Designing a minibinder against the tautomerase PptA

The site on PptA, a bacterial phenylpyruvate tautomerase, posed a mixed chemical problem. An extended strand offered backbone hydrogen bonds and hydrophobic side chains, while the neighboring loops were rich in charged residues, which are costly to shield from water.

Target sequence: MAQVKIYGHKATLERNKIAISEIIHNAITQIFRIPKDKRFHRFFYLEDENFIYPSPRTDNYLIIEIHIMSGRLTTTKKDLIKRLFADFQTQLNISSVDVEIVILESPPENWGFRGLNGDDANLVYPINI

Starting 74-residue binder: GIDVTIELEANDEGIWLDAIFELDGEFKLIELYYDKKTGEFTIENGQTEDEELADKIIQAQKDIAYDYLEELNQ

Computed backbone of the complex, before any changes:
């Protein structure tokens, strides 16, 4: 599971919402090997007076917070970050200066979903059909 | 054959069976829910155009759910 928060200027996010969500979801599902149906994105539109950051960032400035369970390899997390920088540049012409990414990890016991703790029994059955 | 990973999660009310598999470079999901009160299965998420593959996956999910329930009753 990946819970994503996206922060930016209202005009930038409204204009690019679908593309931003697709870029993030494609990278997460391919690199973290998560099903395409499990998209959990929230957009936080900021008024200009409420979004303060130094130059050389522009009105395209985005902050992406990705909440996951701990346990993934450092290289996998770094690959996600690299993929996001590349895809924002190639697909939206948003430079790496305007993209800030934080991966926030919590241990499984700090998660709750489906009425369970995240460390409750999760039985995994690999099969071949 | 196709490799399928089935994840089982359960609480007091039901059992979720998430079948995850790769087709054409994309990870797909069939999510089956078992209601412990009614004894009924429902498909909550996911589809595939291959009905024969979907039926095999759903049957495997049901078999796993029944095995899980049987072990709880020992």
């Amino acid at each position: 599971m990946a819970q994503v928060k996206i922060y930016g200027h209202k005009a930038t996010l409204e204009r690019n919402k679908i593309a931003i969500s697709e870029i993030i979801h494609n990278a997460i599902t391919q690199i973290f090997r998560i099903p395409k149906d499990k998209r959990f994105h929230r957009f936080f539109y900021l008024e200009d007076e409420n979004f303060i950051y130094p130059s050389p960032r522009t009105d395209n400035y985005l902050i992406i917070e990705i909440h996951i369970m701990s346990g993934r390899l450092t290289t996998t997390k770094k690959d996600l970050i690299k993929r996001l920088f590349a895809d924002f540049q190639t697909q939206l012409n948003i430079s790496s200066v305007d993209v800030e990414i934080v991966i926030l990890e919590s241990p499984p016991e700090n998660w709750g979903f489906r009425g369970l703790n995240g460390d409750d029994a999760n039985l995994v059955y690999p099969i071949n059909i | 054959g196709i490799d399928v990973t089935i994840e089982l999660e359960a609480n007091d009310e039901g059992i979720w069976l998430d079948a995850i598999f790769e087709l054409d470079g994309e990870f797909k999901l069939i999510e089956l829910y078992y209601d412990k009160k009614t004894g009924e299965f429902t498909i909550e998420n996911g589809q595939t155009e291959d009905e024969e593959l979907a039926d095999k996956i759903i049957q495997a999910q049901k078999d796993i759910a029944y095995d899980y329930l049987e072990e709880l009753n020992q």

All structures and binding outcomes described here were computed from models of the complex, not measured. Each trial mutated the best binder so far, called the reference. At the outset, the binder's first strand paired with the target's strand, and its second and third strands faced the loops.

Trial 1 combined Phe27Ser, Glu31Tyr and Ile64Met. Phe27 had rested against target Arg33, Glu31 had formed a salt bridge with target Arg114, and Ile64 had touched target Tyr125. This form was predicted to grip less tightly. It had no reliable pose, but the loss of a ring or a charge pair may have contributed.

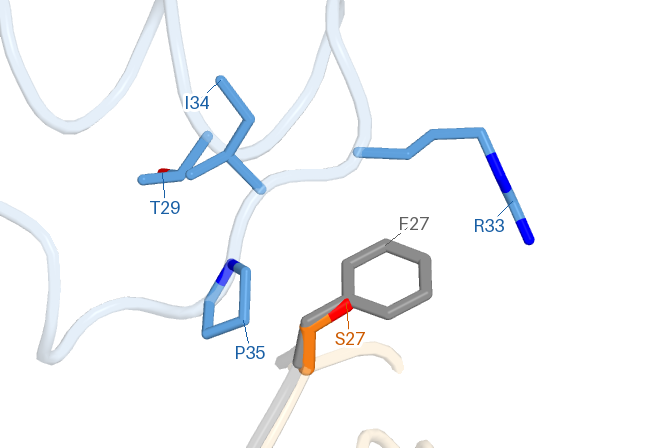
Phe27Ser, overlaid on the reference pose near target Arg33 and Pro35, with the old side chain gray, the new one orange and target residues blue. These views use one predicted model apiece and draw its polar contacts as dashes; the text goes by what most predictions agree on, which may be fewer bonds.

Trial 2 introduced Ile2Ser, Asp18Ser and Lys56Ile. Ile2 and Lys56 had contacted target Ile129, while Asp18 had bridged to target Lys38 and Arg114. The model flagged the variant as probably looser than the reference. Its placement was uncertain, and the missing carboxylate was one plausible cause.

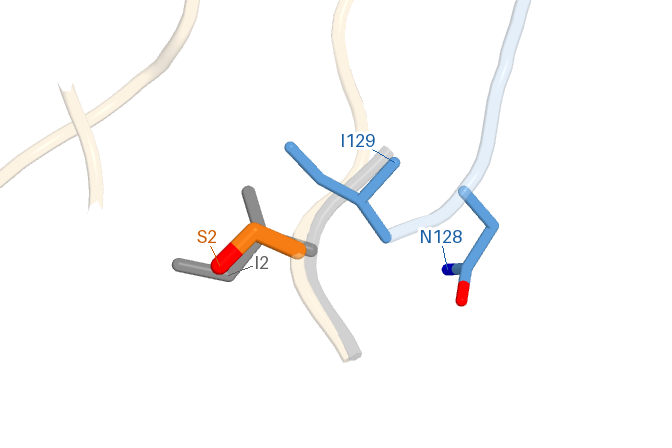
Ile2Ser beside target Asn128 and Ile129.

Trial 3 paired Leu8Trp with Glu26Tyr. Leu8 had shared a backbone hydrogen bond with target Leu123, and Glu26 had lain against target Lys36. Compared with the reference, the pair produced looser predicted binding. The larger rings may have fitted poorly, though no dependable structure showed this.

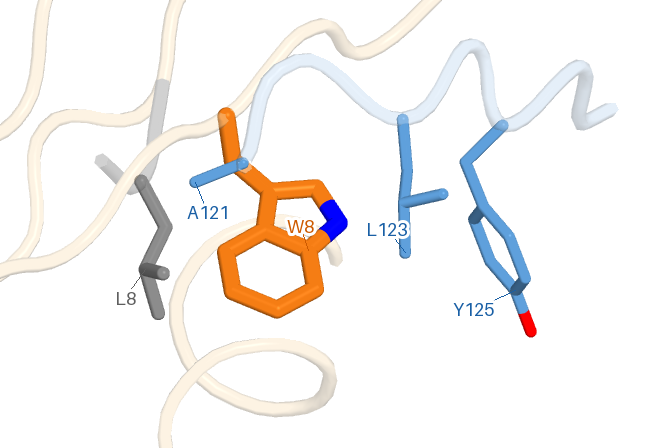
Leu8Trp near target Ala121, Leu123 and Tyr125.

Trial 4 tested Val4Leu, Trp16Asp and Leu29Arg. On the target, Val4 had touched Ile127 and Ile129, Trp16 had covered Arg114, and Leu29 had met Pro35, Asp37 and Lys38. The variant behaved as a compromised binder in the model and could not be placed with confidence. Replacing two hydrophobic contacts with charges was a possible reason.

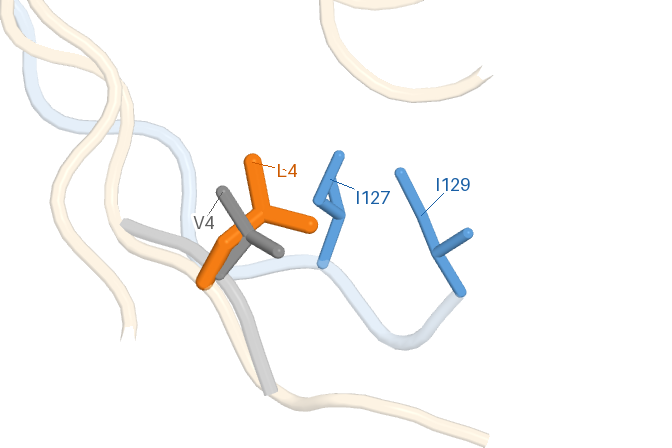
Val4Leu, overlaid on the reference pose beside target Ile127 and Ile129.

Trial 5 made Glu7Asn, at a residue that only grazed the target's strand, and Asp18His, at the partner of target Lys38 and Arg114. With both present, the hold was expected to loosen. No clear pose emerged, but this second setback involving Asp18 suggested that its charge mattered.

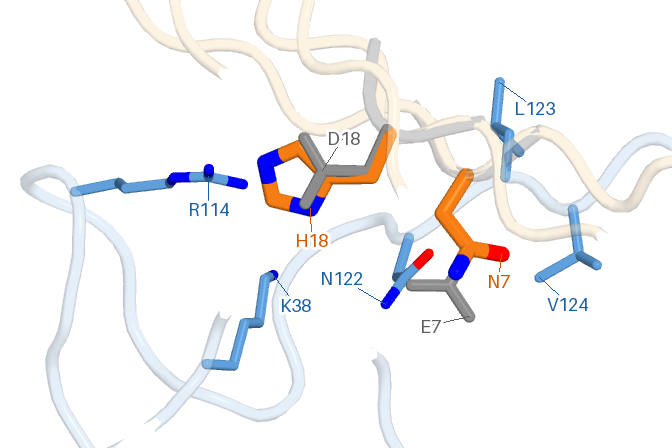
Glu7Asn and Asp18His, overlaid on the reference pose near target Lys38, Arg114 and Val124.

Trial 6 combined Gly1Leu and Glu9Asp. Gly1 had scarcely reached the target, whereas Glu9 had touched target Phe113, Leu116 and Asn122 and bridged to Arg114. This form was predicted to grip more tightly and became the reference. Leu1 lay against target Asn128 and Ile129, and Asp9 kept the salt bridge while touching target Arg114 and Leu116. Either change could have helped.

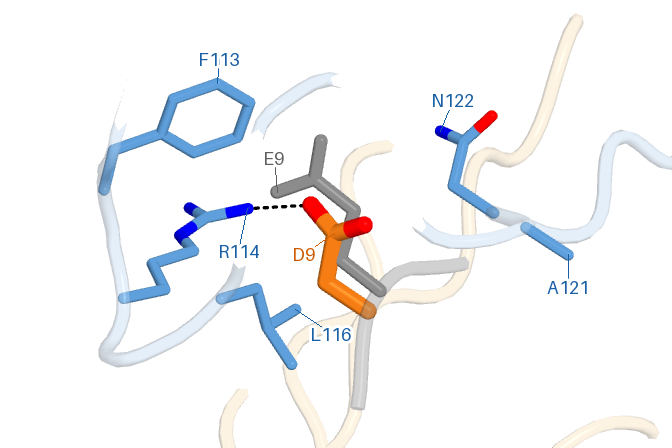
Glu9Asp among target Phe113, Arg114, Leu116 and Asn122.

Trial 7 introduced Leu1Gly and Glu7Lys. Leu1 had contacted target Asn128 and Ile129, and Glu7 had skirted target Asn122 through Val124. The variant was flagged as probably far looser, with no trustworthy pose. Besides the loss of leucine packing, added positive charge may have suited this basic site poorly.

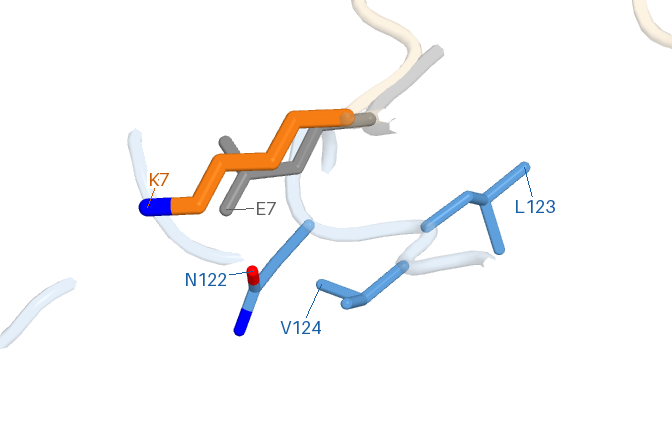
Glu7Lys beside target Asn122, Leu123 and Val124.

Trial 8 tested Val4Asp, Asp9Arg and Phe27Leu, at residues whose target partners included Ile127, Arg114 and Arg33, respectively. Together they produced looser computed binding than the reference. Arg9 bonded to the backbone of target Gly118, but the salt bridge at that position vanished, as did the contacts of the binder's first two residues. Leu27 touched target Arg33 and Ile34, while Asp4 put a charge against nonpolar target Ile127, probably at a cost.

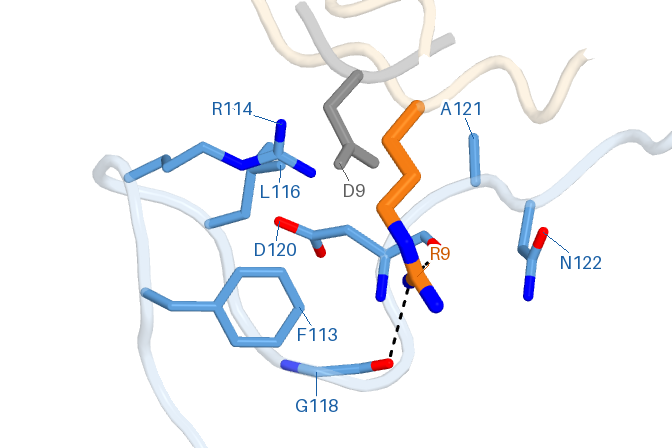
Asp9Arg near target Arg114, Leu116, Gly118 and Asn122.

Trial 9 made Leu1Gly, Ile2Leu and Asp9Trp. The first two residues had engaged the end of the target's strand, and Asp9 had met target Arg114 and Leu116. The variant behaved as an improved binder in the model, and all three mutations were kept. Trp9 spread across target Phe113, Leu116, Gly118 and Asn122, while binder Leu8 and Ala10 gained backbone hydrogen bonds to target Asn122 and Ala121. Broad ring packing and longer strand pairing apparently outweighed the lost salt bridge and Leu1 contacts.

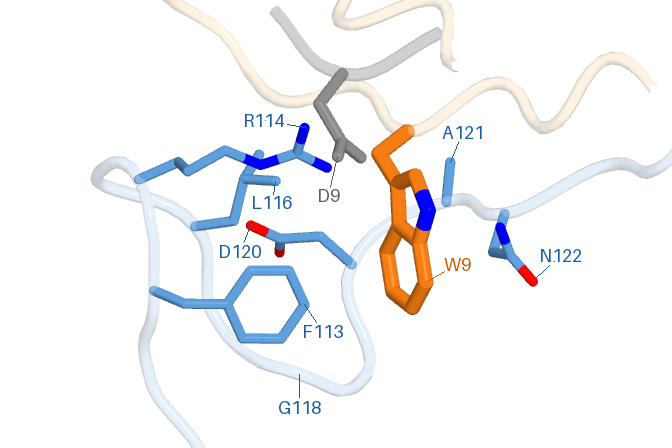
Asp9Trp among target Phe113, Leu116, Gly118 and Asn122.

Trial 10 combined Val4Ile, Trp9Tyr and Ala10Ser. Val4 had touched target Ile127 and Ile129, Trp9 had covered the patch around target Leu116, and Ala10 had paired with target Ala121. With these changes, the hold was expected to loosen greatly. Ile4 preserved its contacts, but Tyr9 fell short of target Gly118, and both recently gained backbone bonds disappeared. This end of the strand pairing seemed to have frayed.

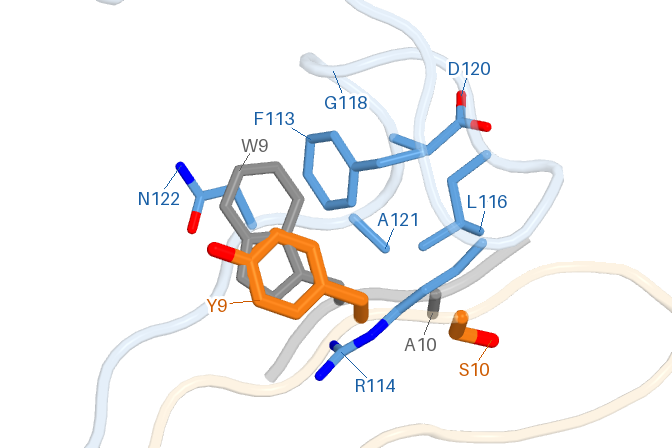
Trp9Tyr and Ala10Ser near target Leu116, Gly118 and Ala121.

Trial 11 paired Ile6Val with Lys36Tyr. Ile6 had bonded to the backbone of target Tyr125 and touched target Ile127, while binder Lys36 had no steady target partner. This form was predicted to grip about as tightly, so the reference stood. Val6 kept both interactions, which may explain the tolerance, although binder Val4 and Ile57 lost touch with target Ile129.

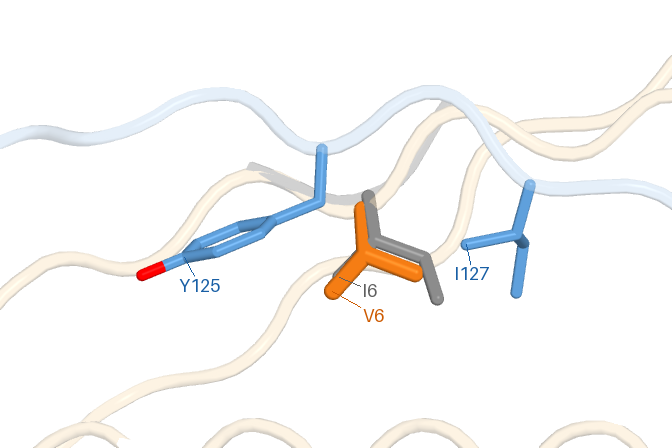
Ile6Val beside target Tyr125 and Ile127.

Trial 12 introduced Ile6Phe at the same strand position and Leu29His at a residue resting on target Pro35 and Lys38. The model flagged the pair as probably far looser. Phe6 added packing with target Tyr125 and His29 bonded to target Asp37, but binder Val4 and Leu8 lost their packing against the target's strand. The bulky ring may have displaced its neighbors.

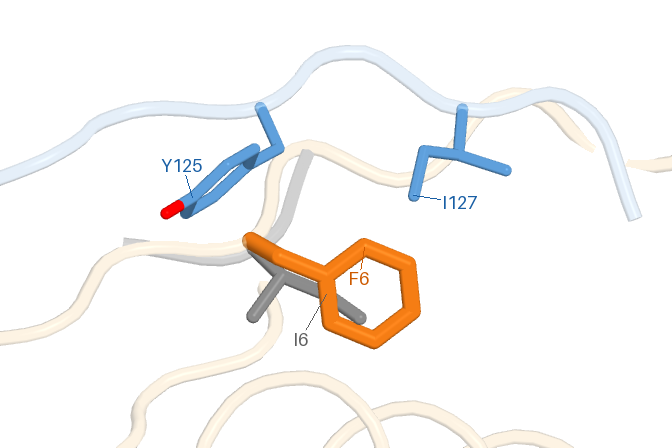
Ile6Phe beside target Tyr125 and Ile127.

Trial 13 repeated Ile6Val and Lys36Tyr alongside Glu44Phe and Asn45Val. Glu44 had made no lasting target contact, and Asn45 had only brushed target Asp37. The four produced tighter predicted binding than the reference and were carried forward. Val45 now rested against target Asp37, while Phe44 remained outside the interface. Since the first pair had been neutral alone, the gain probably depended on one or both additions.

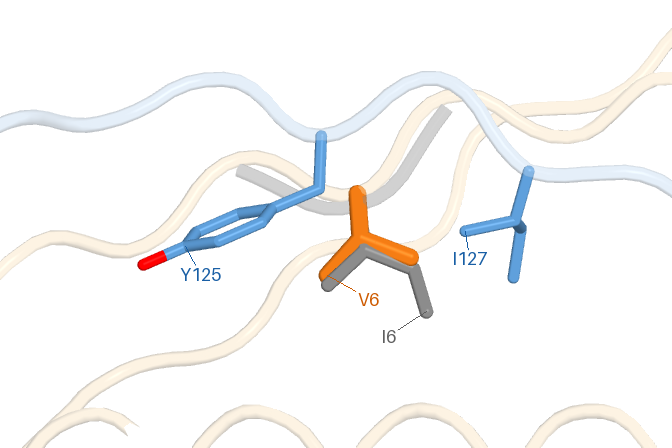
Ile6Val with target Tyr125 and Ile127.

Trial 14 tested Val6Leu and Phe27Tyr. Val6 had engaged target Tyr125 and Ile127, and Phe27 had touched target Arg33 and bonded to the backbone of target Lys36. The variant behaved as a severely compromised binder in the model. Tyr27 gained a hydrogen bond to Arg33 but lost the backbone bond. Leu6, like Phe6 earlier, met Tyr125 as binder Leu8 lost it, again suggesting crowding.

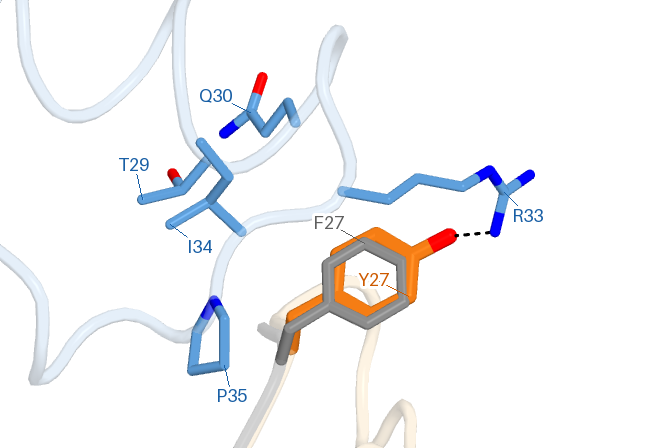
Phe27Tyr near target Gln30, Arg33 and Pro35.

Trial 15 made Lys28Tyr and Gly46Asn. Lys28 had hardly reached target Pro35, and Gly46 had no stable target contact. With both mutations, the hold was expected to tighten, and the variant became the reference. Tyr28 lay against target Lys36, while binder Glu26 and Gln47 gained contacts with target Gln30 and Asp37. Wider coverage of this region was a likely reason, although Asn46 itself still had no target partner.

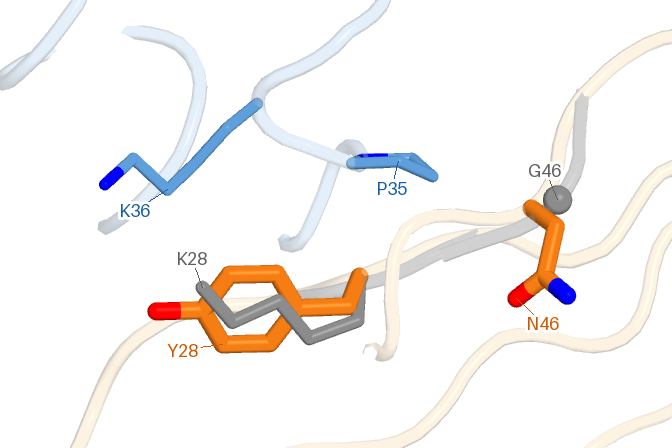
Lys28Tyr and Gly46Asn with target Pro35 and Lys36.

Trial 16 combined Leu8Phe, Trp9Ile and Phe27Tyr. On the target, Leu8 had engaged Asn122, Leu123 and Tyr125, Trp9 had extended its patch to Met69, and Phe27 had held Arg33 and Lys36. This form was predicted to grip far less tightly. Phe8 lost the Asn122 bond, Tyr27 bonded to Arg33, and Ile9 reached only target Leu116 and Asn122. The shrunken patch at position 9 probably contributed.

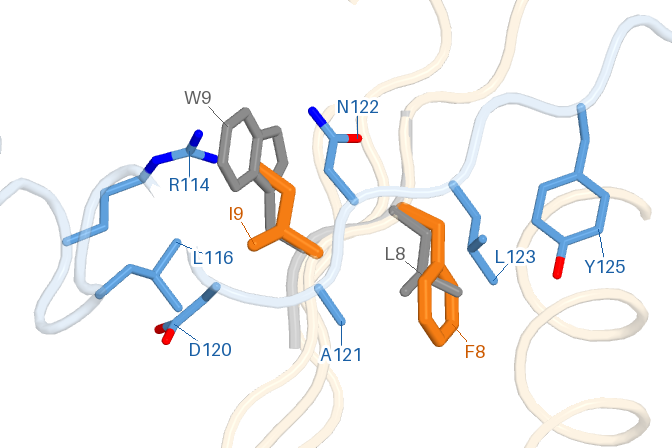
Trp9Ile and Leu8Phe near target Leu116, Asn122, Leu123 and Tyr125.

Trial 17 introduced Leu29Tyr, Glu31Tyr, Ile57Asn and Tyr68Ser. Leu29 and Tyr68 had touched target Pro35 and Leu123, Glu31 had bridged to target Lys38 and Arg114, and Ile57 had grazed target Ile129. The variant was flagged as probably far looser. Without a reliable pose the cause remained open, although the Glu31 salt bridges could no longer form.

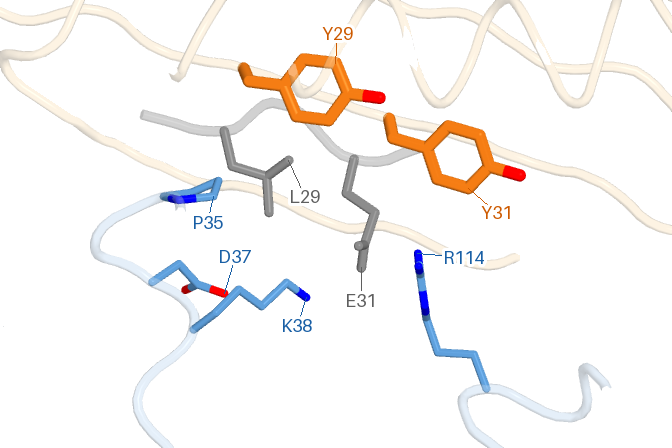
Glu31Tyr and Leu29Tyr, overlaid on the reference pose near target Pro35, Lys38 and Arg114.

The best design was therefore that of trial 15, which was predicted to bind far better than the start. It carried Ile2Leu, Ile6Val, Glu9Trp, Lys28Tyr, Lys36Tyr, Glu44Phe, Asn45Val and Gly46Asn.

Final sequence: GLDVTVELWANDEGIWLDAIFELDGEFYLIELYYDYKTGEFTIFVNQTEDEELADKIIQAQKDIAYDYLEELNQ

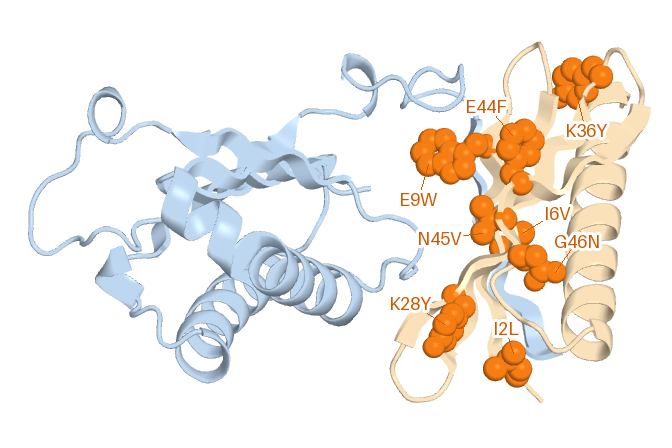
The final complex, with the target pale blue, the binder pale orange and side chains that differ from the start as orange spheres.

The predictions favored a binder whose positions 2, 4, 6, 8 and 10 paired through the backbone with the target's strand from Ile129 to Ala121. That strand did best with valine at 4, valine or isoleucine at 6, leucine at 8 and a broad tryptophan at 9. Facing the loops, the models favored acidic Asp18 and Glu31 near target Arg114 and Lys38, aromatic Trp16, Phe27 and Tyr28 against the target's long basic side chains, and nonpolar Leu29 and Val45 beside target Pro35 and Asp37. Changes to avoid included removing those acids, placing leucine or phenylalanine at 6, shrinking Trp9 and replacing Phe27, although each of these lessons was inferred from mutations tested in combination.